The target was a bacterial CHY-type domain-containing protein.

Target sequence: MIYGINTDKCGRCVHYHTKNDIAALECRRCQQFFACYQCHDQLRDHKFVPMPVKNTRPIQCGNCGYRLTVDQYQTYQCPQCGHEFNYKCSKHKNIYFEN

Starting minibinder: QSFRYTAEQYMEEMRRMARNGGKFSRKTLLKEAENAAQEMAKIWREEGTDDDREAFNEFMRFSDRFDDAVEEGNLAEFAAQ

Here is the predicted structure of the unmutated complex.
Amino acid sequence: MIYGINTDKCGRCVHYHTKNDIAALECRRCQQFFACYQCHDQLRDHKFVPMPVKNTRPIQCGNCGYRLTVDQYQTYQCPQCGHEFNYKCSKHKNIYFEN
Amino acid sequence: QSFRYTAEQYMEEMRRMARNGGKFSRKTLLKEAENAAQEMAKIWREEGTDDDREAFNEFMRFSDRFDDAVEEGNLAEFAAQ
């Protein structure tokens, strides 16, 4: 399940709603997937807790449900269904992931 | 210097780049904005408090509008705000 505010079936939320805004991100504390960090912070009582890069699959494709590693996400395309992700989400990497 | 002051300094630099946007490639403009956003996100994660949240969210919205202006060719309109 993808949590968010006014989120469509693919995880497009009120904050990020372009066709490619379909990547959901896992908060390490919640162990749940959110449409974006703003949705997380509005729905929870803490700041988004980043997932470690190594040995995790902290991204979910909202089109097909595939769980991606961070390395797979950096191509900005789902390896299972081929749907693109919004490459501008590279701006948020330090919110979502830690080395 | 406060979190808000730092965010405002990055936003002012992006306004300056937008005013001089014809001197920079789209790739350069987008990369500089990406670098600023990644740095602000790091500061937010490491040091941001609830009092800093609105300033951080305002900065990220500003950064998104800057990127849109670069891609749509609307930097002059962006810089006028």

All structures and binding effects described here were predicted by computation, and none was measured.

## Step 1

Mutating binder Asp67 and Glu71 to Tyr was predicted to be severely damaging, so the starting design remained the baseline. The acids had formed salt bridges with target Lys91 and Lys88, respectively, which neutral tyrosines cannot do. The variant could not be docked with confidence.

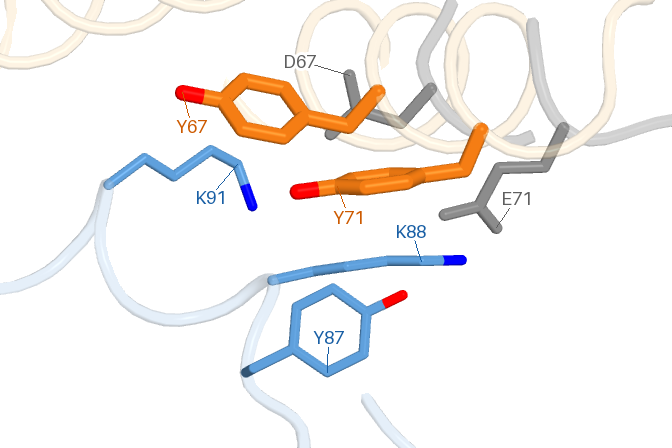
Asp67 to Tyr and Glu71 to Tyr, with old side chains gray, new ones orange, and target Tyr87, Lys88 and Lys91 blue. The close-ups each come from a single predicted structure, whose polar contacts are dashed; the text follows the consensus of the predictions, so the two can differ.

## Step 2

Binder Ala37 to Tyr with Ser63 to Asn was far inferior by the score and was dropped. Both original residues had touched target Lys91, the serine through a hydrogen bond. Larger side chains may have crowded the lysine, though no reliable binding mode emerged to show it.

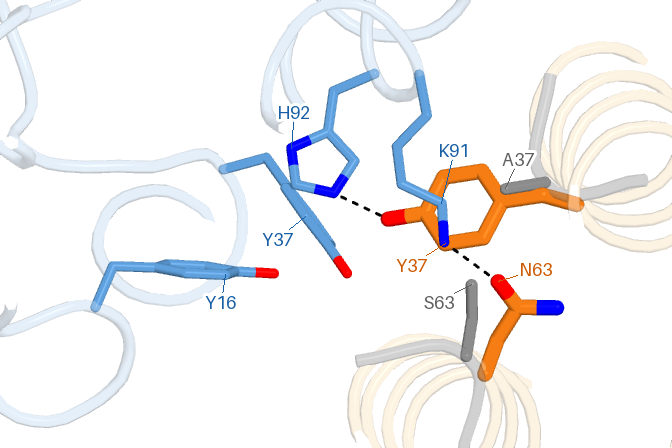
Ala37 to Tyr and Ser63 to Asn, with target Tyr16, Tyr37, Lys91 and His92.

## Step 3

With Asn57 to Trp and Glu71 to Arg, the binder was predicted to bind more weakly, and the baseline stood. The tryptophan extended packing from target Gln38 to Gln42, but binder Arg53 lost its salt bridge to target Asp41. The new arginine still hydrogen-bonded to target Tyr87 but could not pair with Lys88. Two lost charge pairs probably outweighed the added packing.

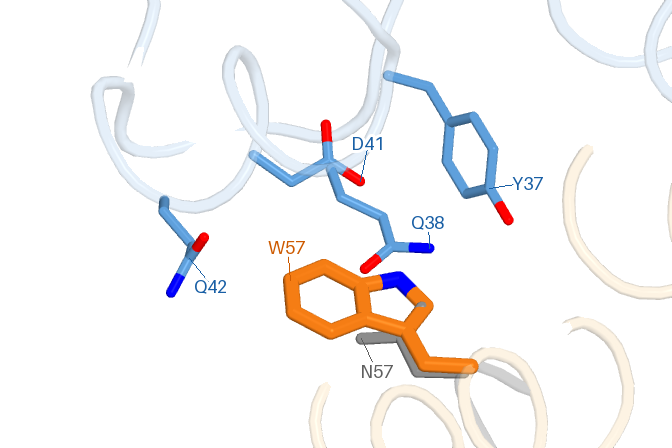
Asn57 to Trp, with target Gln38, Asp41 and Gln42.

## Step 4

Binder Ala37 to Trp and Glu71 to Leu were predicted to destabilize the complex greatly, and neither was kept. The binder's placement became uncertain. Bulk beside target Lys91 and loss of the acid facing Lys88 were both plausible causes.

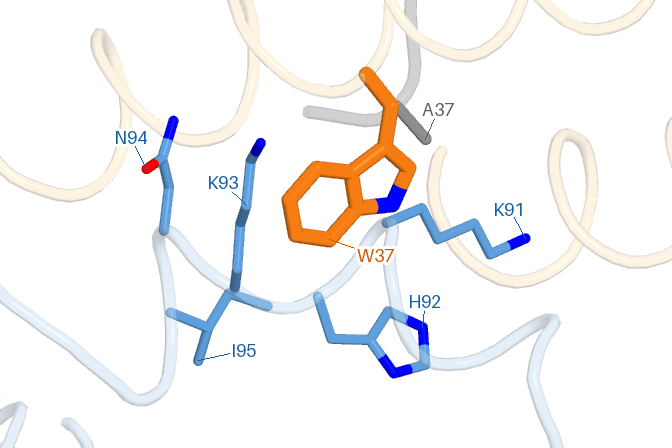
Ala37 to Trp, with target Lys91 through Ile95.

## Step 5

Binder Asp64 to Met plus Asp67 to Glu scored far below the baseline and was discarded. The methionine lay against target Tyr16 and Lys91 but gave up a salt bridge to the latter. The glutamate kept its own bridge to Lys91 while losing contact with Lys88. Binder Met60 also left target His92, suggesting a wider disturbance.

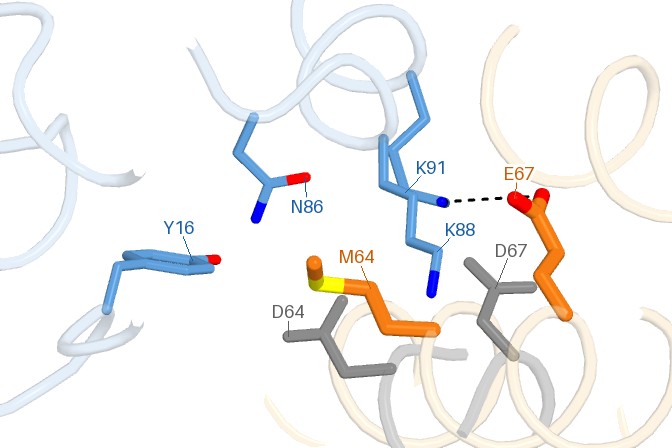
Asp64 to Met and Asp67 to Glu, with target Tyr16, Lys88 and Lys91.

## Step 6

Changing binder Glu34 to Trp and Gly48 to Lys was predicted to be highly damaging, leaving the baseline unchanged. Glu34 had hydrogen-bonded to target Ser90, and the Gly48 backbone to target Lys47. No dependable complex was obtained. The binder's loop may have needed backbone angles that glycine adopts most easily.

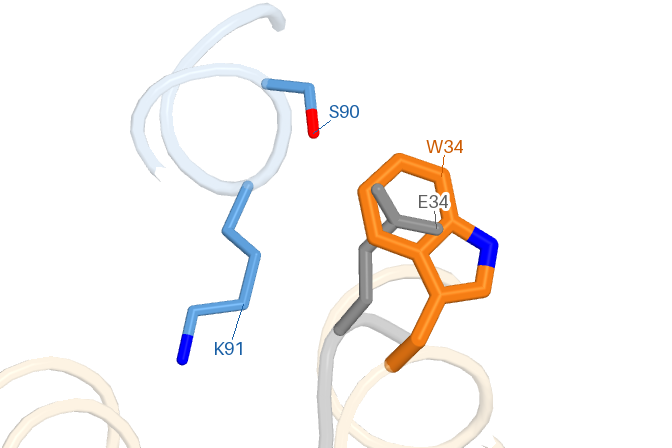
Glu34 to Trp, with target Ser90 and Lys91.

## Step 7

Binder Glu34 to Gln and Ser63 to Glu gave much weaker predicted binding and were rejected. The glutamine preserved the hydrogen bond to target Ser90, and the glutamate replaced a hydrogen bond to target Lys91 with a salt bridge. Although binder Met60 lost its contact with target His92, the contacts did not explain so large a drop.

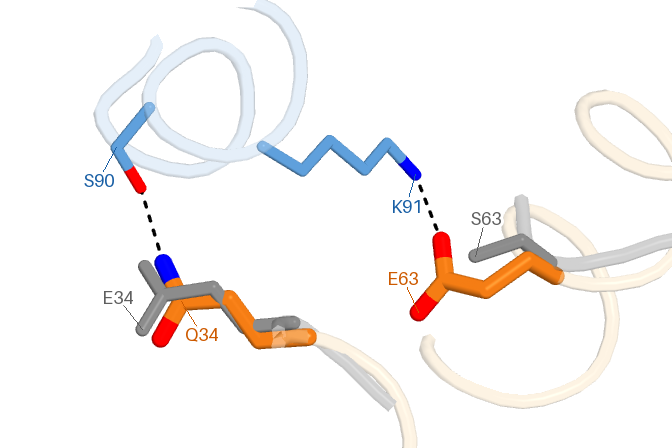
Glu34 to Gln and Ser63 to Glu, with target Ser90 and Lys91.

## Step 8

Binder Thr6 to Glu with Gln38 to Asp was inferior by the score and was set aside. Position 6 made no lasting target contact in either form. Binder Asp38 and Glu34 gained salt bridges to target Lys93, but the glutamine's packing against Lys91 and Lys93 disappeared, as did its hydrogen bond to the Ser90 backbone. Its reach and amide hydrogens may have mattered more than added charge.

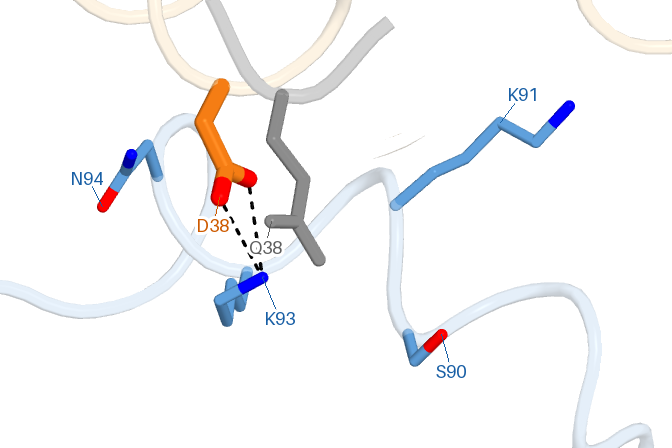
Gln38 to Asp, with target Ser90, Lys91, Lys93 and Asn94.

## Step 9

For binder Ala41 to Glu and Asp67 to Leu, the prediction was a strongly destabilized complex, so the baseline held. The first mutation put a charge where alanine had rested against hydrophobic target Ile95, and the second removed an acid paired with target Lys91. Either could explain why the variant found no convincing fit.

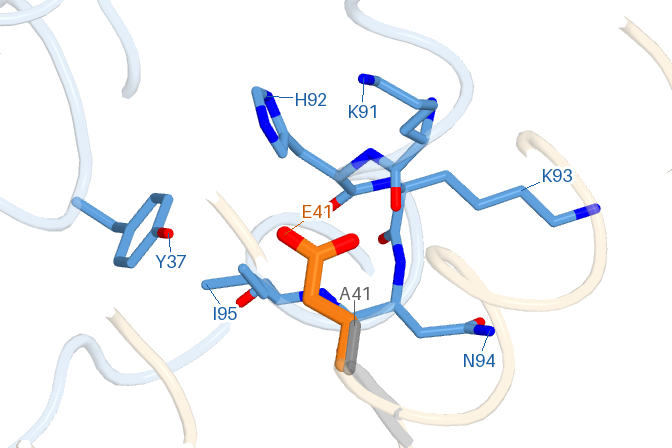
Ala41 to Glu, overlaid on the baseline's pose, with target Tyr37 and Lys91 through Ile95.

## Step 10

The binder carrying Glu34 to Asp and Lys42 to Gln was predicted to bind more weakly and was not retained. The aspartate kept the hydrogen bond to target Ser90 and added one to the Lys91 backbone, while the glutamine added one to target Asn94. However, binder Gln38 switched its hydrogen bond from the target's Ser90 backbone to Lys93, possibly a poor exchange.

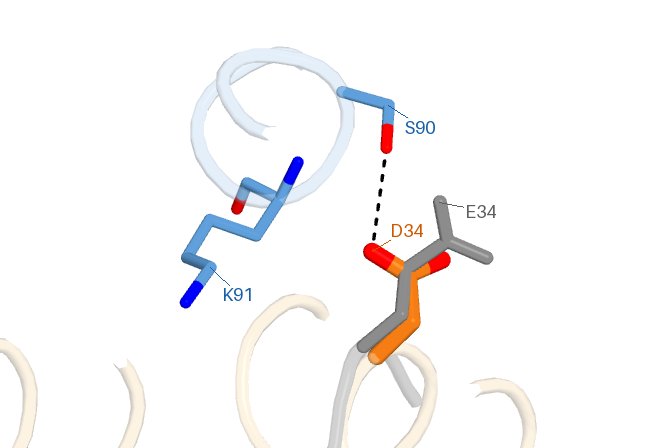
Glu34 to Asp, with target Ser90 and Lys91.

## Step 11

Binder Arg45 to Glu and Arg53 to Gln were predicted to be damaging, and both arginines stayed. Arg45 had lain against target Pro50 and hydrogen-bonded to the backbone of Asn94 and Phe97. Glutamate, which cannot donate such bonds, touched target Ile95 instead. At position 53, the salt bridge to target Asp41 became a presumably weaker hydrogen bond.

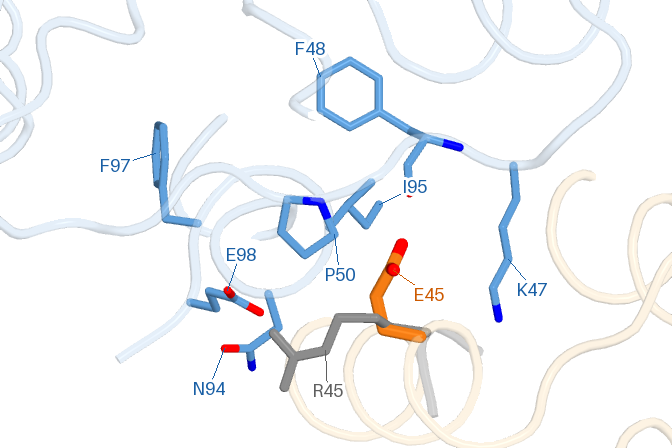
Arg45 to Glu, with target Pro50, Asn94, Ile95 and Phe97.

## Step 12

Binder Ala37 to Ser with Ala41 to Gly was superior by the score and became the baseline. The serine maintained packing against target Lys91, whereas the glycine only grazed Asn94 and Ile95. Binder Ser63 gained a backbone hydrogen bond to Lys91. Removing a methyl group may have let the helices settle closer to the target, but neither mutation was tested alone.

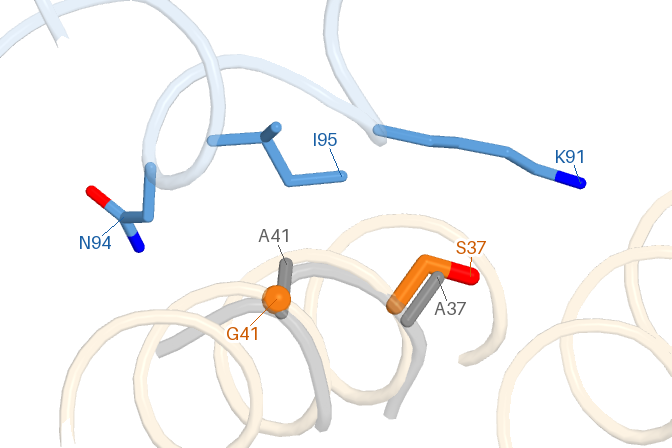
Ala37 to Ser and Ala41 to Gly, with target Lys91, Asn94 and Ile95.

## Step 13

Mutating binder Lys42 and Asp50 to Leu was predicted to stabilize the complex, and both joined the baseline. Leu42 packed against target Asn94 as the lysine had. Asp50 had lacked a steady partner, but Leu50 nestled against target Asp45, His46 and Lys47, a plausible source of the pair's gain. Elsewhere, binder Arg53 traded its salt bridge with target Asp41 for a hydrogen bond to that residue's backbone, and binder Asp67 replaced Asp68 in pairing with target Lys88.

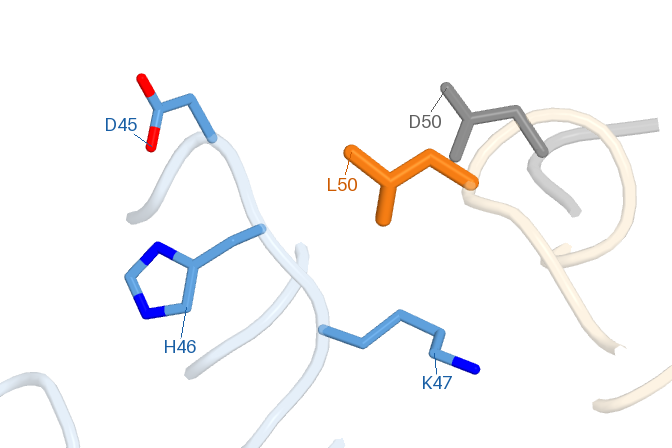
Asp50 to Leu, with target Asp45, His46 and Lys47.

## Step 14

Binder Ala33 to Glu and Gly41 to Asn were far inferior to the new baseline by the score and were dropped. The glutamate formed a salt bridge with target Lys91, and the asparagine bonded to that lysine's backbone and touched Ile95. Yet binder Glu34 and Gln38 both lost their hydrogen bonds to target Ser90, suggesting that the larger residues displaced the second helix.

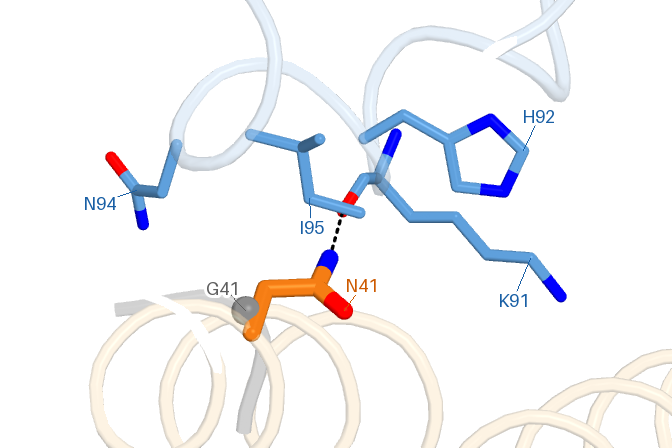
Gly41 to Asn, with target Lys91, His92, Asn94 and Ile95.

## Step 15

After binder Ser37 to Trp and Gln38 to Tyr, predicted binding was much weaker, and the baseline was kept. The tryptophan met target Ser90 and Lys91, and the tyrosine met Lys93 and Asn94. This packing apparently could not offset the loss of both hydrogen bonds to Ser90 and of the salt bridge from binder Asp67 to target Lys88.

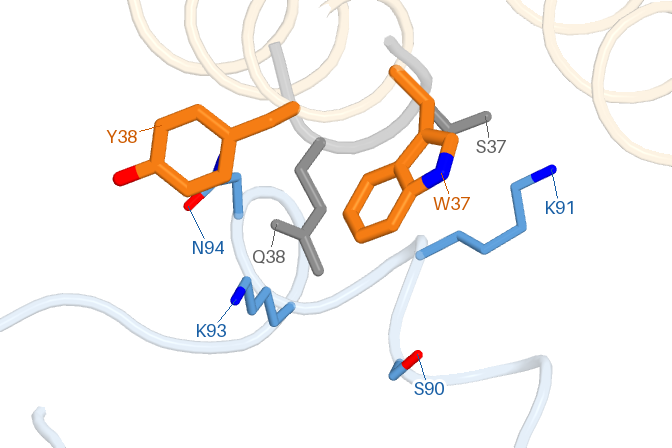
Ser37 to Trp and Gln38 to Tyr, with target Ser90, Lys91, Lys93 and Asn94.

## Step 16

Binder Gly48 to Glu with Ser63 to Tyr was predicted to be very damaging and was not adopted. The original residues had hydrogen-bonded to target Lys47 and Lys91, respectively. The variant could not be placed reliably, so loop strain and crowding of Lys91 remained only possible explanations.

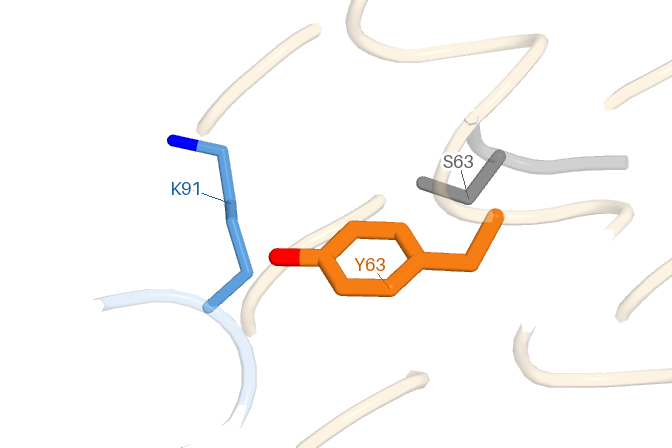
Ser63 to Tyr, with target Lys91.

## Final design

The best design came from step 13 and was far superior to the start by the score. It carried Ala37 to Ser, Ala41 to Gly, Lys42 to Leu and Asp50 to Leu, and its interface was predicted with confidence.

Final sequence: QSFRYTAEQYMEEMRRMARNGGKFSRKTLLKEAENASQEMGLIWREEGTLDDREAFNEFMRFSDRFDDAVEEGNLAEFAAQ

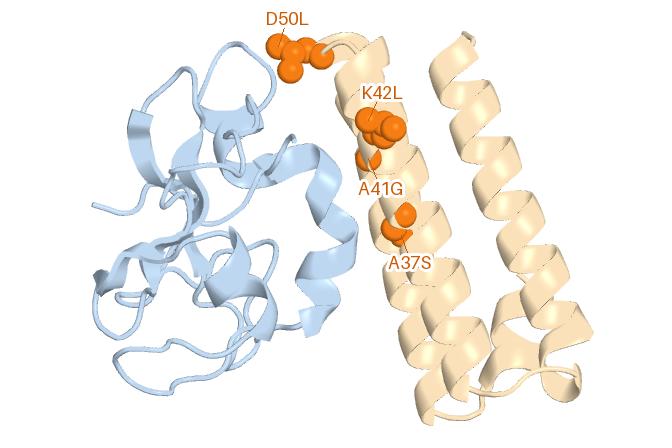
The final complex, with the target pale blue, the binder pale orange and the mutated side chains as orange spheres.

## What the predictions favored

Because mutations came in pairs, preferences at single positions are inferences. The predictions favored acids at binder positions 64, 67 and 71, facing target Lys88 and Lys91, and hydrogen bonds from binder Glu34 and Gln38 to target Ser90. They also favored binder Arg45 reaching the target backbone at Asn94 and Phe97, and binder Arg53 beside target Asp41.

Hydrophobic packing came from binder Leu42 on target Asn94 and binder Leu50 on the target's Asp45 to Lys47 loop. Binder Trp44, Phe56 and Met60 also packed against the target but were never varied.

Small residues were preferred at four binder positions: serine or alanine at 37, glycine or alanine at 41, glycine at 48 and serine at 63. Every variant with something larger there scored far worse. The predictions argued against crowding these sites, removing the acids at 64, 67 and 71, or sacrificing the hydrogen bonds to target Ser90 for extra salt bridges or aromatic packing.